The target is a DUF4286 domain-containing protein from Porphyromonas.

Target sequence: MKGYLYNVTISGDRSCSDDLLYYVEHRLFPAWSEREGWSAAKLLRIPTPVEDGVSVALQFELASPALLEGFELIEDPLVTRVLELYGERVGFFPTLMEIIGR

Starting nanobody, numbered sequentially along the chain: QLQLVESGGGLVQAGGSLRLSCTASGRTITMGWFRQGPGKEREFVARIFVFVGVTYYADSVKGRFTISRDNAKNTLYLQMNSLKSEDTAVYYCAAAPFRPNEYRAGFDSWGKGTRVTVSS

The predicted pose of the binder on its target:
Amino acid sequence: MKGYLYNVTISGDRSCSDDLLYYVEHRLFPAWSEREGWSAAKLLRIPTPVEDGVSVALQFELASPALLEGFELIEDPLVTRVLELYGERVGFFPTLMEIIGR
Amino acid sequence: QLQLVESGGGLVQAGGSLRLSCTASGRTITMGWFRQGPGKEREFVARIFVFVGVTYYADSVKGRFTISRDNAKNTLYLQMNSLKSEDTAVYYCAAAPFRPNEYRAGFDSWGKGTRVTVSS
Repeated sequence: MKGYLYNVTISGDRSCSDDLLYYVEHRLFPAWSEREGWSAAKLLRIPTPVEDGVSVALQFELASPALLEGFELIEDPLVTRVLELYGERVGFFPTLMEIIGR
Repeated sequence: QLQLVESGGGLVQAGGSLRLSCTASGRTITMGWFRQGPGKEREFVARIFVFVGVTYYADSVKGRFTISRDNAKNTLYLQMNSLKSEDTAVYYCAAAPFRPNEYRAGFDSWGKGTRVTVSS
């Protein structure tokens, strides 16, 4: 059966772009990549105009939506830390998708 | 627009205590208190991240003020103890609304404020 793609897009303005990228690459992405059932991890940079800051996508394949049970994005301490440090300069945009073709 | 309504302000003697309340009209990611004293810029007092319960305080109030939340009533509290004259200010409730597909912690919703006066 086909699975699911859990995508979290994280955006930051120019003032925090380097710090945000470093944090995501060295803290957030490795931690989420260790979750049981979260597979095929990808960290992607979305090409965006410099004036818009930075956007990255963290992607994981899941066999079932049940693998997100007990996970609330805004309850994750690593996410809460970013929101506290950067406030309105950063946003998190989660999307769960079913894989229906290849 | 998220609506925030403060209450509990008033006149209190130095060394006394007061509890502020703020009721939100909808779900929030984080809520906090700011204050503005006479002739001063608005300053951060305390915030709480609703889902994890983690709290943060300005150094000037740490140990004297406690922020808390009643999730069932959608109400934020600020317990202010050992009040000093420099705590005299209009206190504002602030919040970042919860949206399931977009999480930002910036305070974009604000109450009208409640006045606290600490007399010597």

All structures here are predicted, and every binding outcome is computed from them rather than measured.

Trial 1 makes the edits V54→S, Y103→L and G106→R in the nanobody. V54 has no steady contact, and G106 only grazes target G87 and E88. Y103 lies against target L73, I74, F92 and P94, with a backbone hydrogen bond to F92. Predicted affinity increases greatly, and this variant becomes the working design.

S54 hydrogen-bonds to target E84, R106 rests against target E88, and L103 keeps the backbone bond and the L73 and I74 contacts. Binder R27 also gains a salt bridge to target E72, and binder R104 a hydrogen bond to the E88 backbone. Polar and basic partners probably suit this acidic surface, though no single edit can be credited.

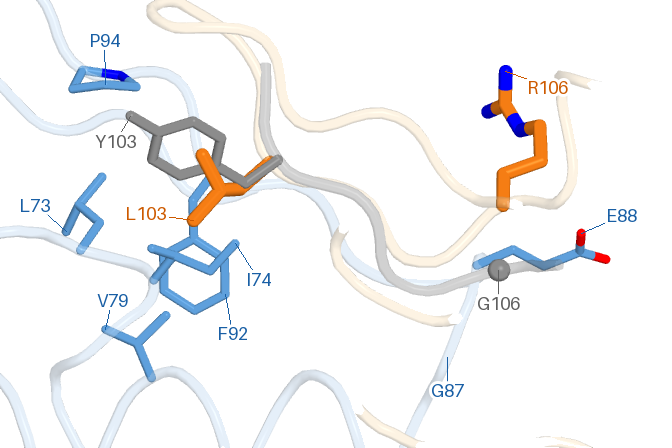
Y103→L and G106→R near target L73, I74, E88 and F92, with old side chains in gray, new ones in orange and target residues in blue. Here and below, any dashes link polar atoms that lie close in one sampled model; the text goes by what most predictions agree on, which may be fewer bonds.

Trial 2 combines P100→L, L103→F and R106→Y. P100 skims target P94, L103 touches target L73 and I74, and R106 meets target E88. The variant comes out far behind the working design in the prediction. L100 remains peripheral, and F103 trades I74 for side-chain contact with target F92 and P94. Y106 still meets E88, but binder R104 loosens against target E88 and V90. Losing a positive charge beside a glutamate may contribute.

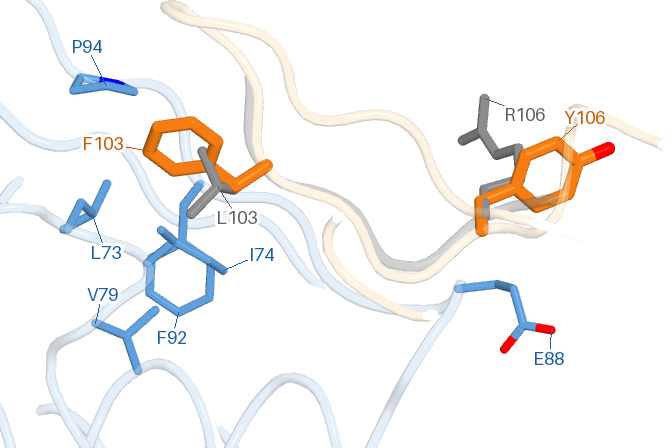
L103→F and R106→Y beside target L73, I74, E88, F92 and P94.

Trial 3 tests I29→L, Y56→W and R104→H. I29 touches target I74, and Y56 hydrogen-bonds to target E84. R104 lies along target E88, V90 and G91, hydrogen-bonding to S11 and the E88 backbone. The modelled interface deteriorates sharply. L29 adds target L83, but W56 has no steady partner, H104 hardly reaches the target, and binder R27 loses its salt bridge. Histidine is probably too short to replace arginine's hydrogen bonds.

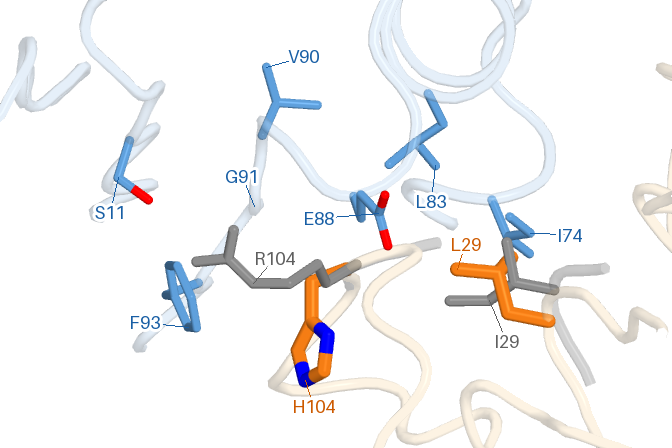
R104→H and I29→L with target S11, I74, L83, E88 and V90.

Trial 4 pairs F49→I with R106→P. F49 sits against target L83 and E84, and R106 against target E88. The pair is computed to be strongly unfavorable. No reliable binding arrangement emerges, so contacts cannot explain the result. In general, proline restricts a loop's backbone, and isoleucine covers less surface than phenylalanine.

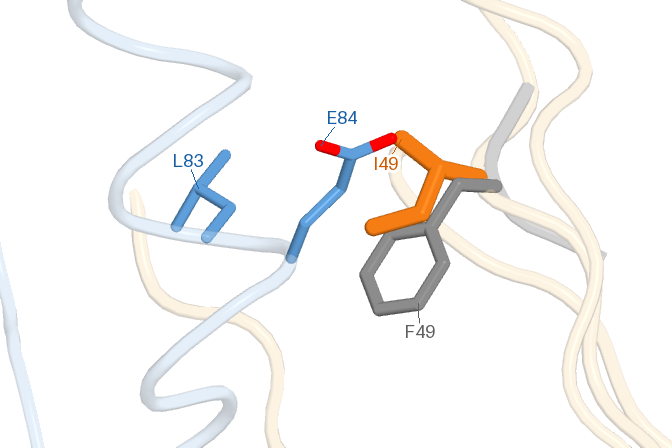
F49→I shown with target L83 and E84.

In trial 5 the edits are F98→I, N101→A and R104→Y. F98 contacts target I74, N101 brushes target F92 to P94, and R104 bonds to target S11 and E88. This variant is predicted to bind much more weakly. I98 and A101 keep similar contacts, while Y104 touches target V90 and G91 without either hydrogen bond. Those missing bonds are the most visible candidate for the cause.

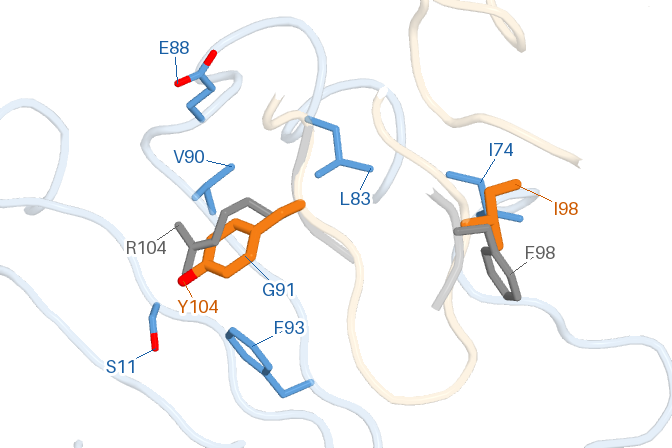
R104→Y and F98→I near target S11, I74, E88, V90 and G91.

Trial 6 introduces F49→W, where the old ring meets target L83 and E84, and R106→F, where arginine meets target E88. Predicted affinity decreases. Both new rings keep those neighbors, but binder R104 shifts toward target F93, giving up V90 and its hold on E88. The cost may therefore be indirect, through a residue that is not edited.

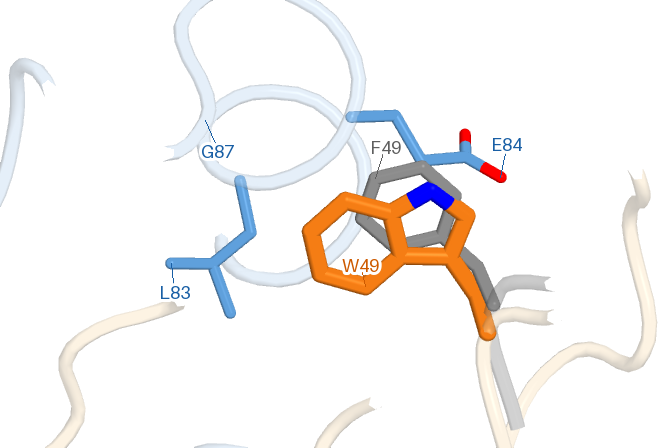
F49→W beside target L83, E84 and G87.

Trial 7 makes Y56→N, F98→V and A105→R. Y56 hydrogen-bonds to target E84, F98 touches target I74, and A105 touches target G87. Predicted affinity is essentially unchanged, and the working design stays as it is. N56 and V98 make no steady contact, whereas R105 keeps G87, reaches target L83 and hydrogen-bonds to its backbone. That gain may offset the losses from the shorter side chains.

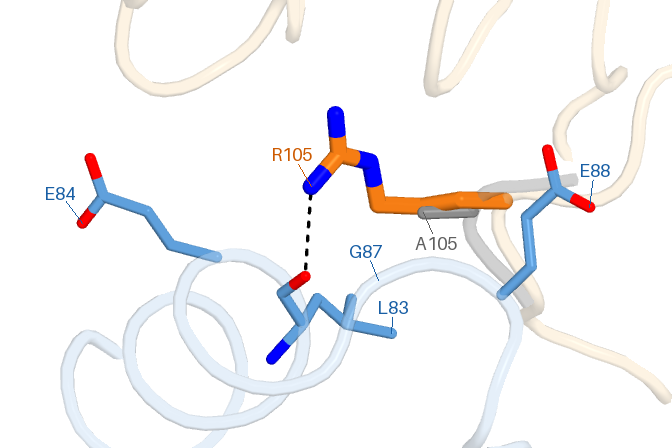
A105→R among target L83, E84, G87 and E88.

Trial 8 consists of I29→L, F49→L and F98→L. I29 and F98 both lean on target I74, and F49 on target L83 and E84. The variant comes out behind in the prediction. L29 and L49 keep their partners, but L98 loses I74. Binder R27 also loses its salt bridge, and binder R104 and R106 ease away from target E88. Keeping side chains hydrophobic seems insufficient when their shapes change.

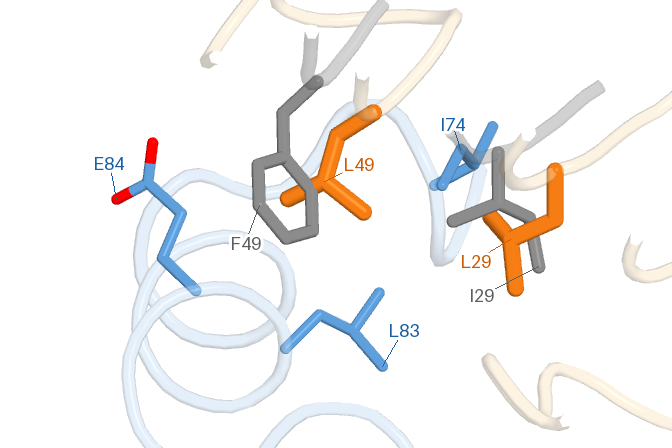
F49→L and I29→L with target I74, L83 and E84.

Trial 9 tests Y56→T, F98→S and L103→D. The old residues contact target E84, I74 and the L73–I74 pair, respectively. Predicted affinity decreases steeply. The binder cannot be placed with confidence, so there are no new contacts to interpret. Putting a charged aspartate against a hydrophobic patch is one plausible penalty.

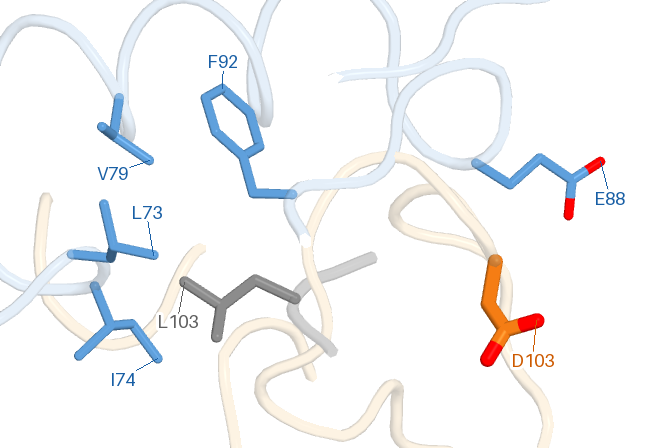
L103→D, laid onto the working design's pose, near target L73, I74, V79 and F92.

Trial 10 brings together F98→L, N101→G and A105→G. F98 touches target I74, N101 skims target F92 to P94, and A105 rests on target G87. The modelled interface deteriorates markedly. L98 loses I74 and G105 makes only faint contact, while the bonds from binder R27 to target E72 and from binder R104 to target E88 disappear. The glycines may leave this binding loop too flexible.

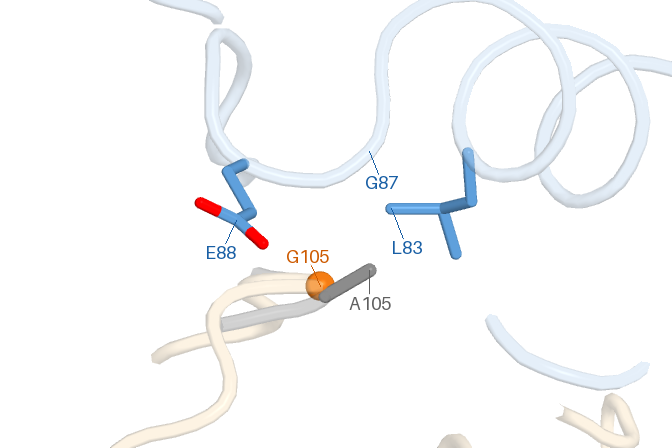
A105→G next to target L83, G87 and E88.

Trial 11 pairs N101→G, at the fringe of target F92 to P94, with A105→L, where alanine touches target G87. The result is predicted to bind far more weakly. G101 stays at the fringe and L105 adds target L83, yet binder R104 and R106 no longer lie closely against target E88. Either extra flexibility or extra bulk could be displacing the arginines.

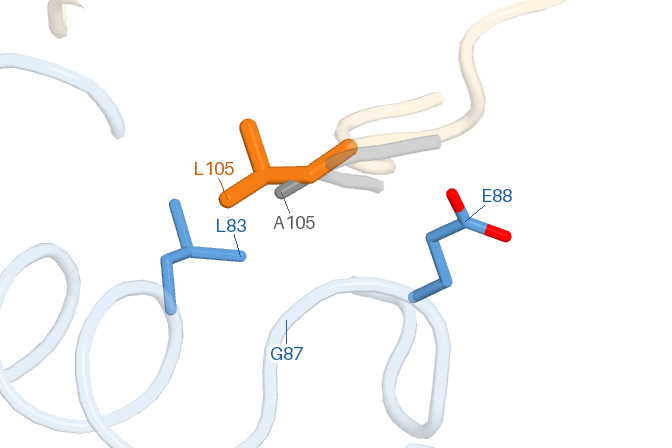
A105→L next to target L83, G87 and E88.

Trial 12 makes I29→L and R104→L. I29 contacts target I74, and R104 links target S11 and E88. These edits are computed to be highly unfavorable. L29 retains I74, but L104 touches only target F93, and binder R27 loses its salt bridge, as in the other I29→L variants. Leucine's side chain cannot donate hydrogen bonds, which probably matters at position 104.

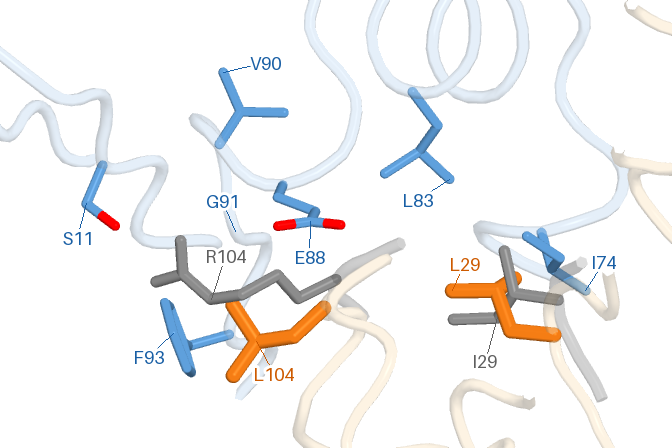
R104→L and I29→L with target S11, I74, E88 and F93.

In trial 13 the edits are R27→K, V52→I and N101→D. R27 forms a salt bridge with target E72, V52 grazes target T80 and E84, and N101 grazes target F92 to P94. Predicted affinity decreases. I52 settles against T80 and D101 stays peripheral, but K27 has no steady partner. The lost salt bridge is a likely contributor, even though lysine keeps the charge.

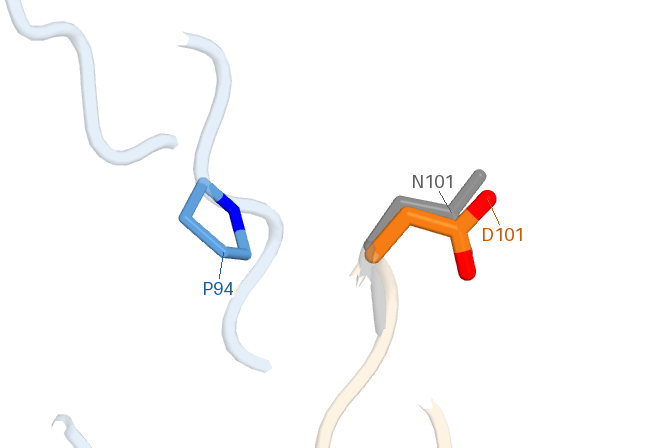
N101→D near target P94.

Trial 14 combines F51→D and L103→F. F51 lies against target I74 and E75, and L103 against target L73 and I74. The variant falls far behind in the prediction. Both positions lose I74, although F103 gains target V79, L83 and side-chain contact with F92. D51 puts a negative charge close to E75, so repulsion probably adds to the loss of hydrophobic cover on I74.

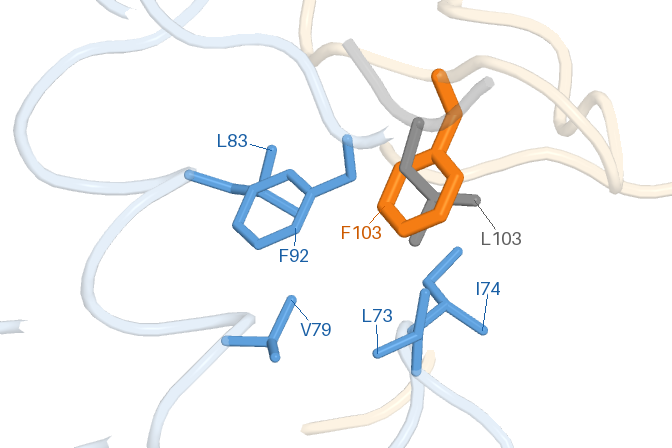
L103→F among target L73, I74, V79, L83 and F92.

Trial 15 tests F51→V and V52→T. F51 touches target I74 and E75, while V52 only brushes target T80 and E84. The modelled interface improves, and both edits enter the working design.

V51 keeps I74 and E75 and adds T80. T52 sits against T80 and E84 and hydrogen-bonds to E84, and binder R27 gains a salt bridge to E75. Threonine offers a hydroxyl on a valine-sized frame, and the smaller residue at 51 may let it approach, though the two effects are not separated.

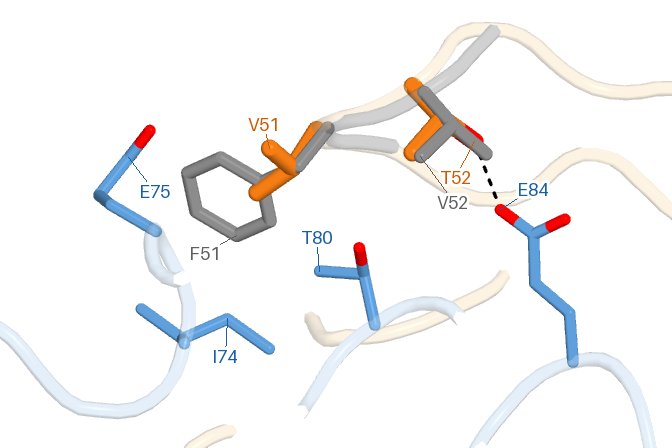
F51→V and V52→T with target I74, E75, T80 and E84.

Trial 16 introduces Y56→R, E102→L and R104→K. Y56 bonds to target E84, E102 lies against target F93, and R104 bonds to target S11 and E88. Against the updated working design, this variant is predicted to bind much more weakly. R56 and L102 lose their partners, and binder S54 loses its bond to E84. K104 touches target E88 and G91 without arginine's hydrogen bonds, suggesting that positive charge alone is not enough.

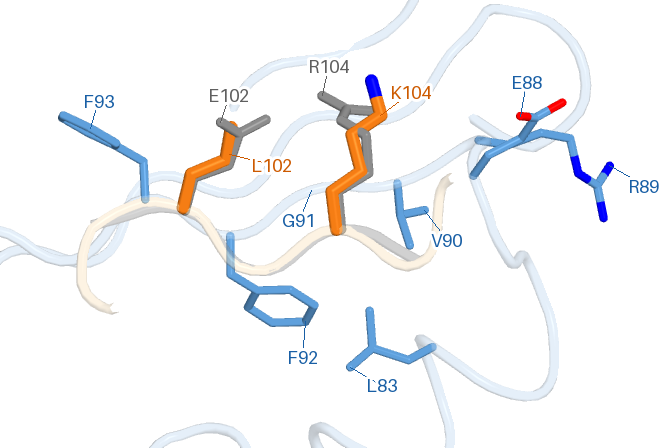
R104→K and E102→L along target E88 to F93.

Trial 17 makes I29→V, F98→Y and E102→L. I29 and F98 touch target I74, and E102 touches target F93. The combination is computed to be unfavorable. Each new residue keeps the same partner, so the direct contacts do not explain this. Binder R104 does lose its bond to target S11 and its close fit against E88 and V90, which may reflect a shifted loop.

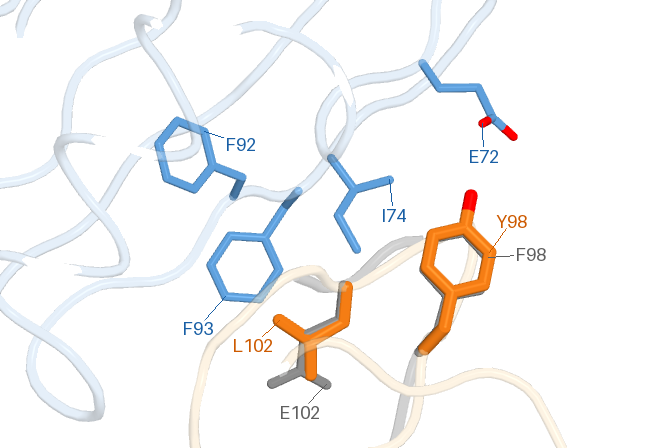
E102→L and F98→Y near target E72, I74, F92 and F93.

Trial 18 consists of F49→L, N101→G and A105→G. F49 meets target L83 and E84, N101 skims target F92 to P94, and A105 meets target G87. Predicted affinity decreases greatly. L49 keeps its neighbors and G105 gains a backbone hydrogen bond with target V90, but binder R27 loses target E75 and binder S54 its bond to E84. A more flexible loop and a smaller side chain at 49 may both contribute.

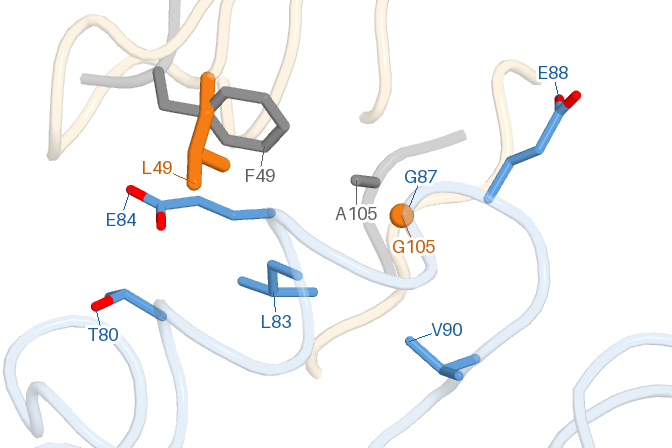
A105→G and F49→L with target L83, E84, G87 and V90.

Trial 19 tests Y56→H, R104→G and R106→Q. Y56 bonds to target E84, R104 bonds to target S11 and E88, and R106 rests against E88. The modelled interface deteriorates severely. Q106 gains a hydrogen bond to the E88 backbone, but H56 has no steady contact and G104 scarcely meets the target. The new bond apparently cannot make up for what is removed.

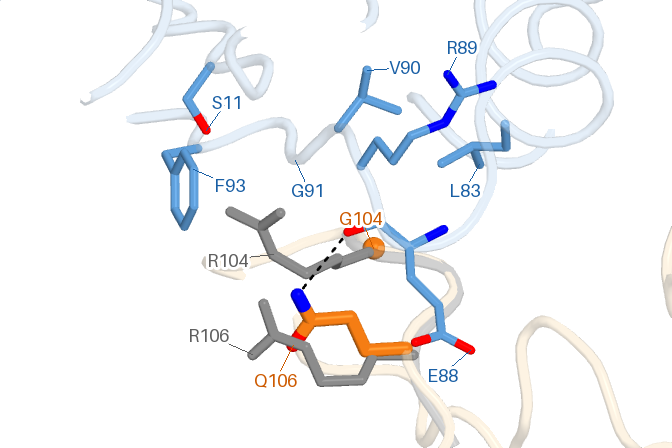
R104→G and R106→Q near target S11, E88, V90 and G91.

The best design overall is the working design from trial 15, which carries F51→V, V52→T, V54→S, Y103→L and G106→R. It is predicted to bind far more tightly than the start, and its interface is modelled with confidence.

Final sequence: QLQLVESGGGLVQAGGSLRLSCTASGRTITMGWFRQGPGKEREFVARIFVVTGSTYYADSVKGRFTISRDNAKNTLYLQMNSLKSEDTAVYYCAAAPFRPNELRARFDSWGKGTRVTVSS

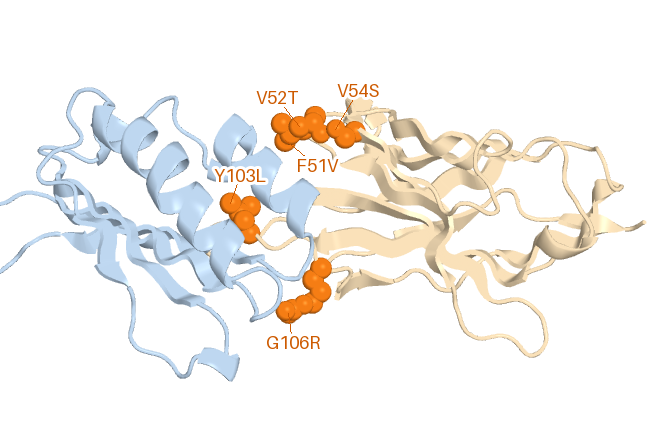
The whole final complex, with the target in pale blue, the binder in pale orange and the side chains that differ from the start as orange spheres.

The predictions favor a binder that covers the target's hydrophobic helix residues and gives the surrounding glutamates polar partners. Since the edits come in groups, each preference is an inference. Binder I29, V51, F98 and L103 gather around target I74, and binder F49 covers target L83. Modest aliphatic side chains suit 51 and 103, with the backbone at 103 bonding to the target strand at F92.

On the polar side, the favored design directs the hydroxyl-bearing T52, S54 and Y56 at target E84. It uses arginine at 27 for target E72 and E75, at 104 for target S11 and the E88 backbone, and at 106 beside E88. Binder Y56 and F98 appear replaceable, at least when arginine at 105 adds contact.

The predictions argue against replacing binder R104, even with lysine, and against acidic residues at binder 51 or 103 or an aromatic ring at 103. Variants that alter binder I29, F49, N101, E102 or R106, or put glycine at 105, also come out behind in every combination modelled.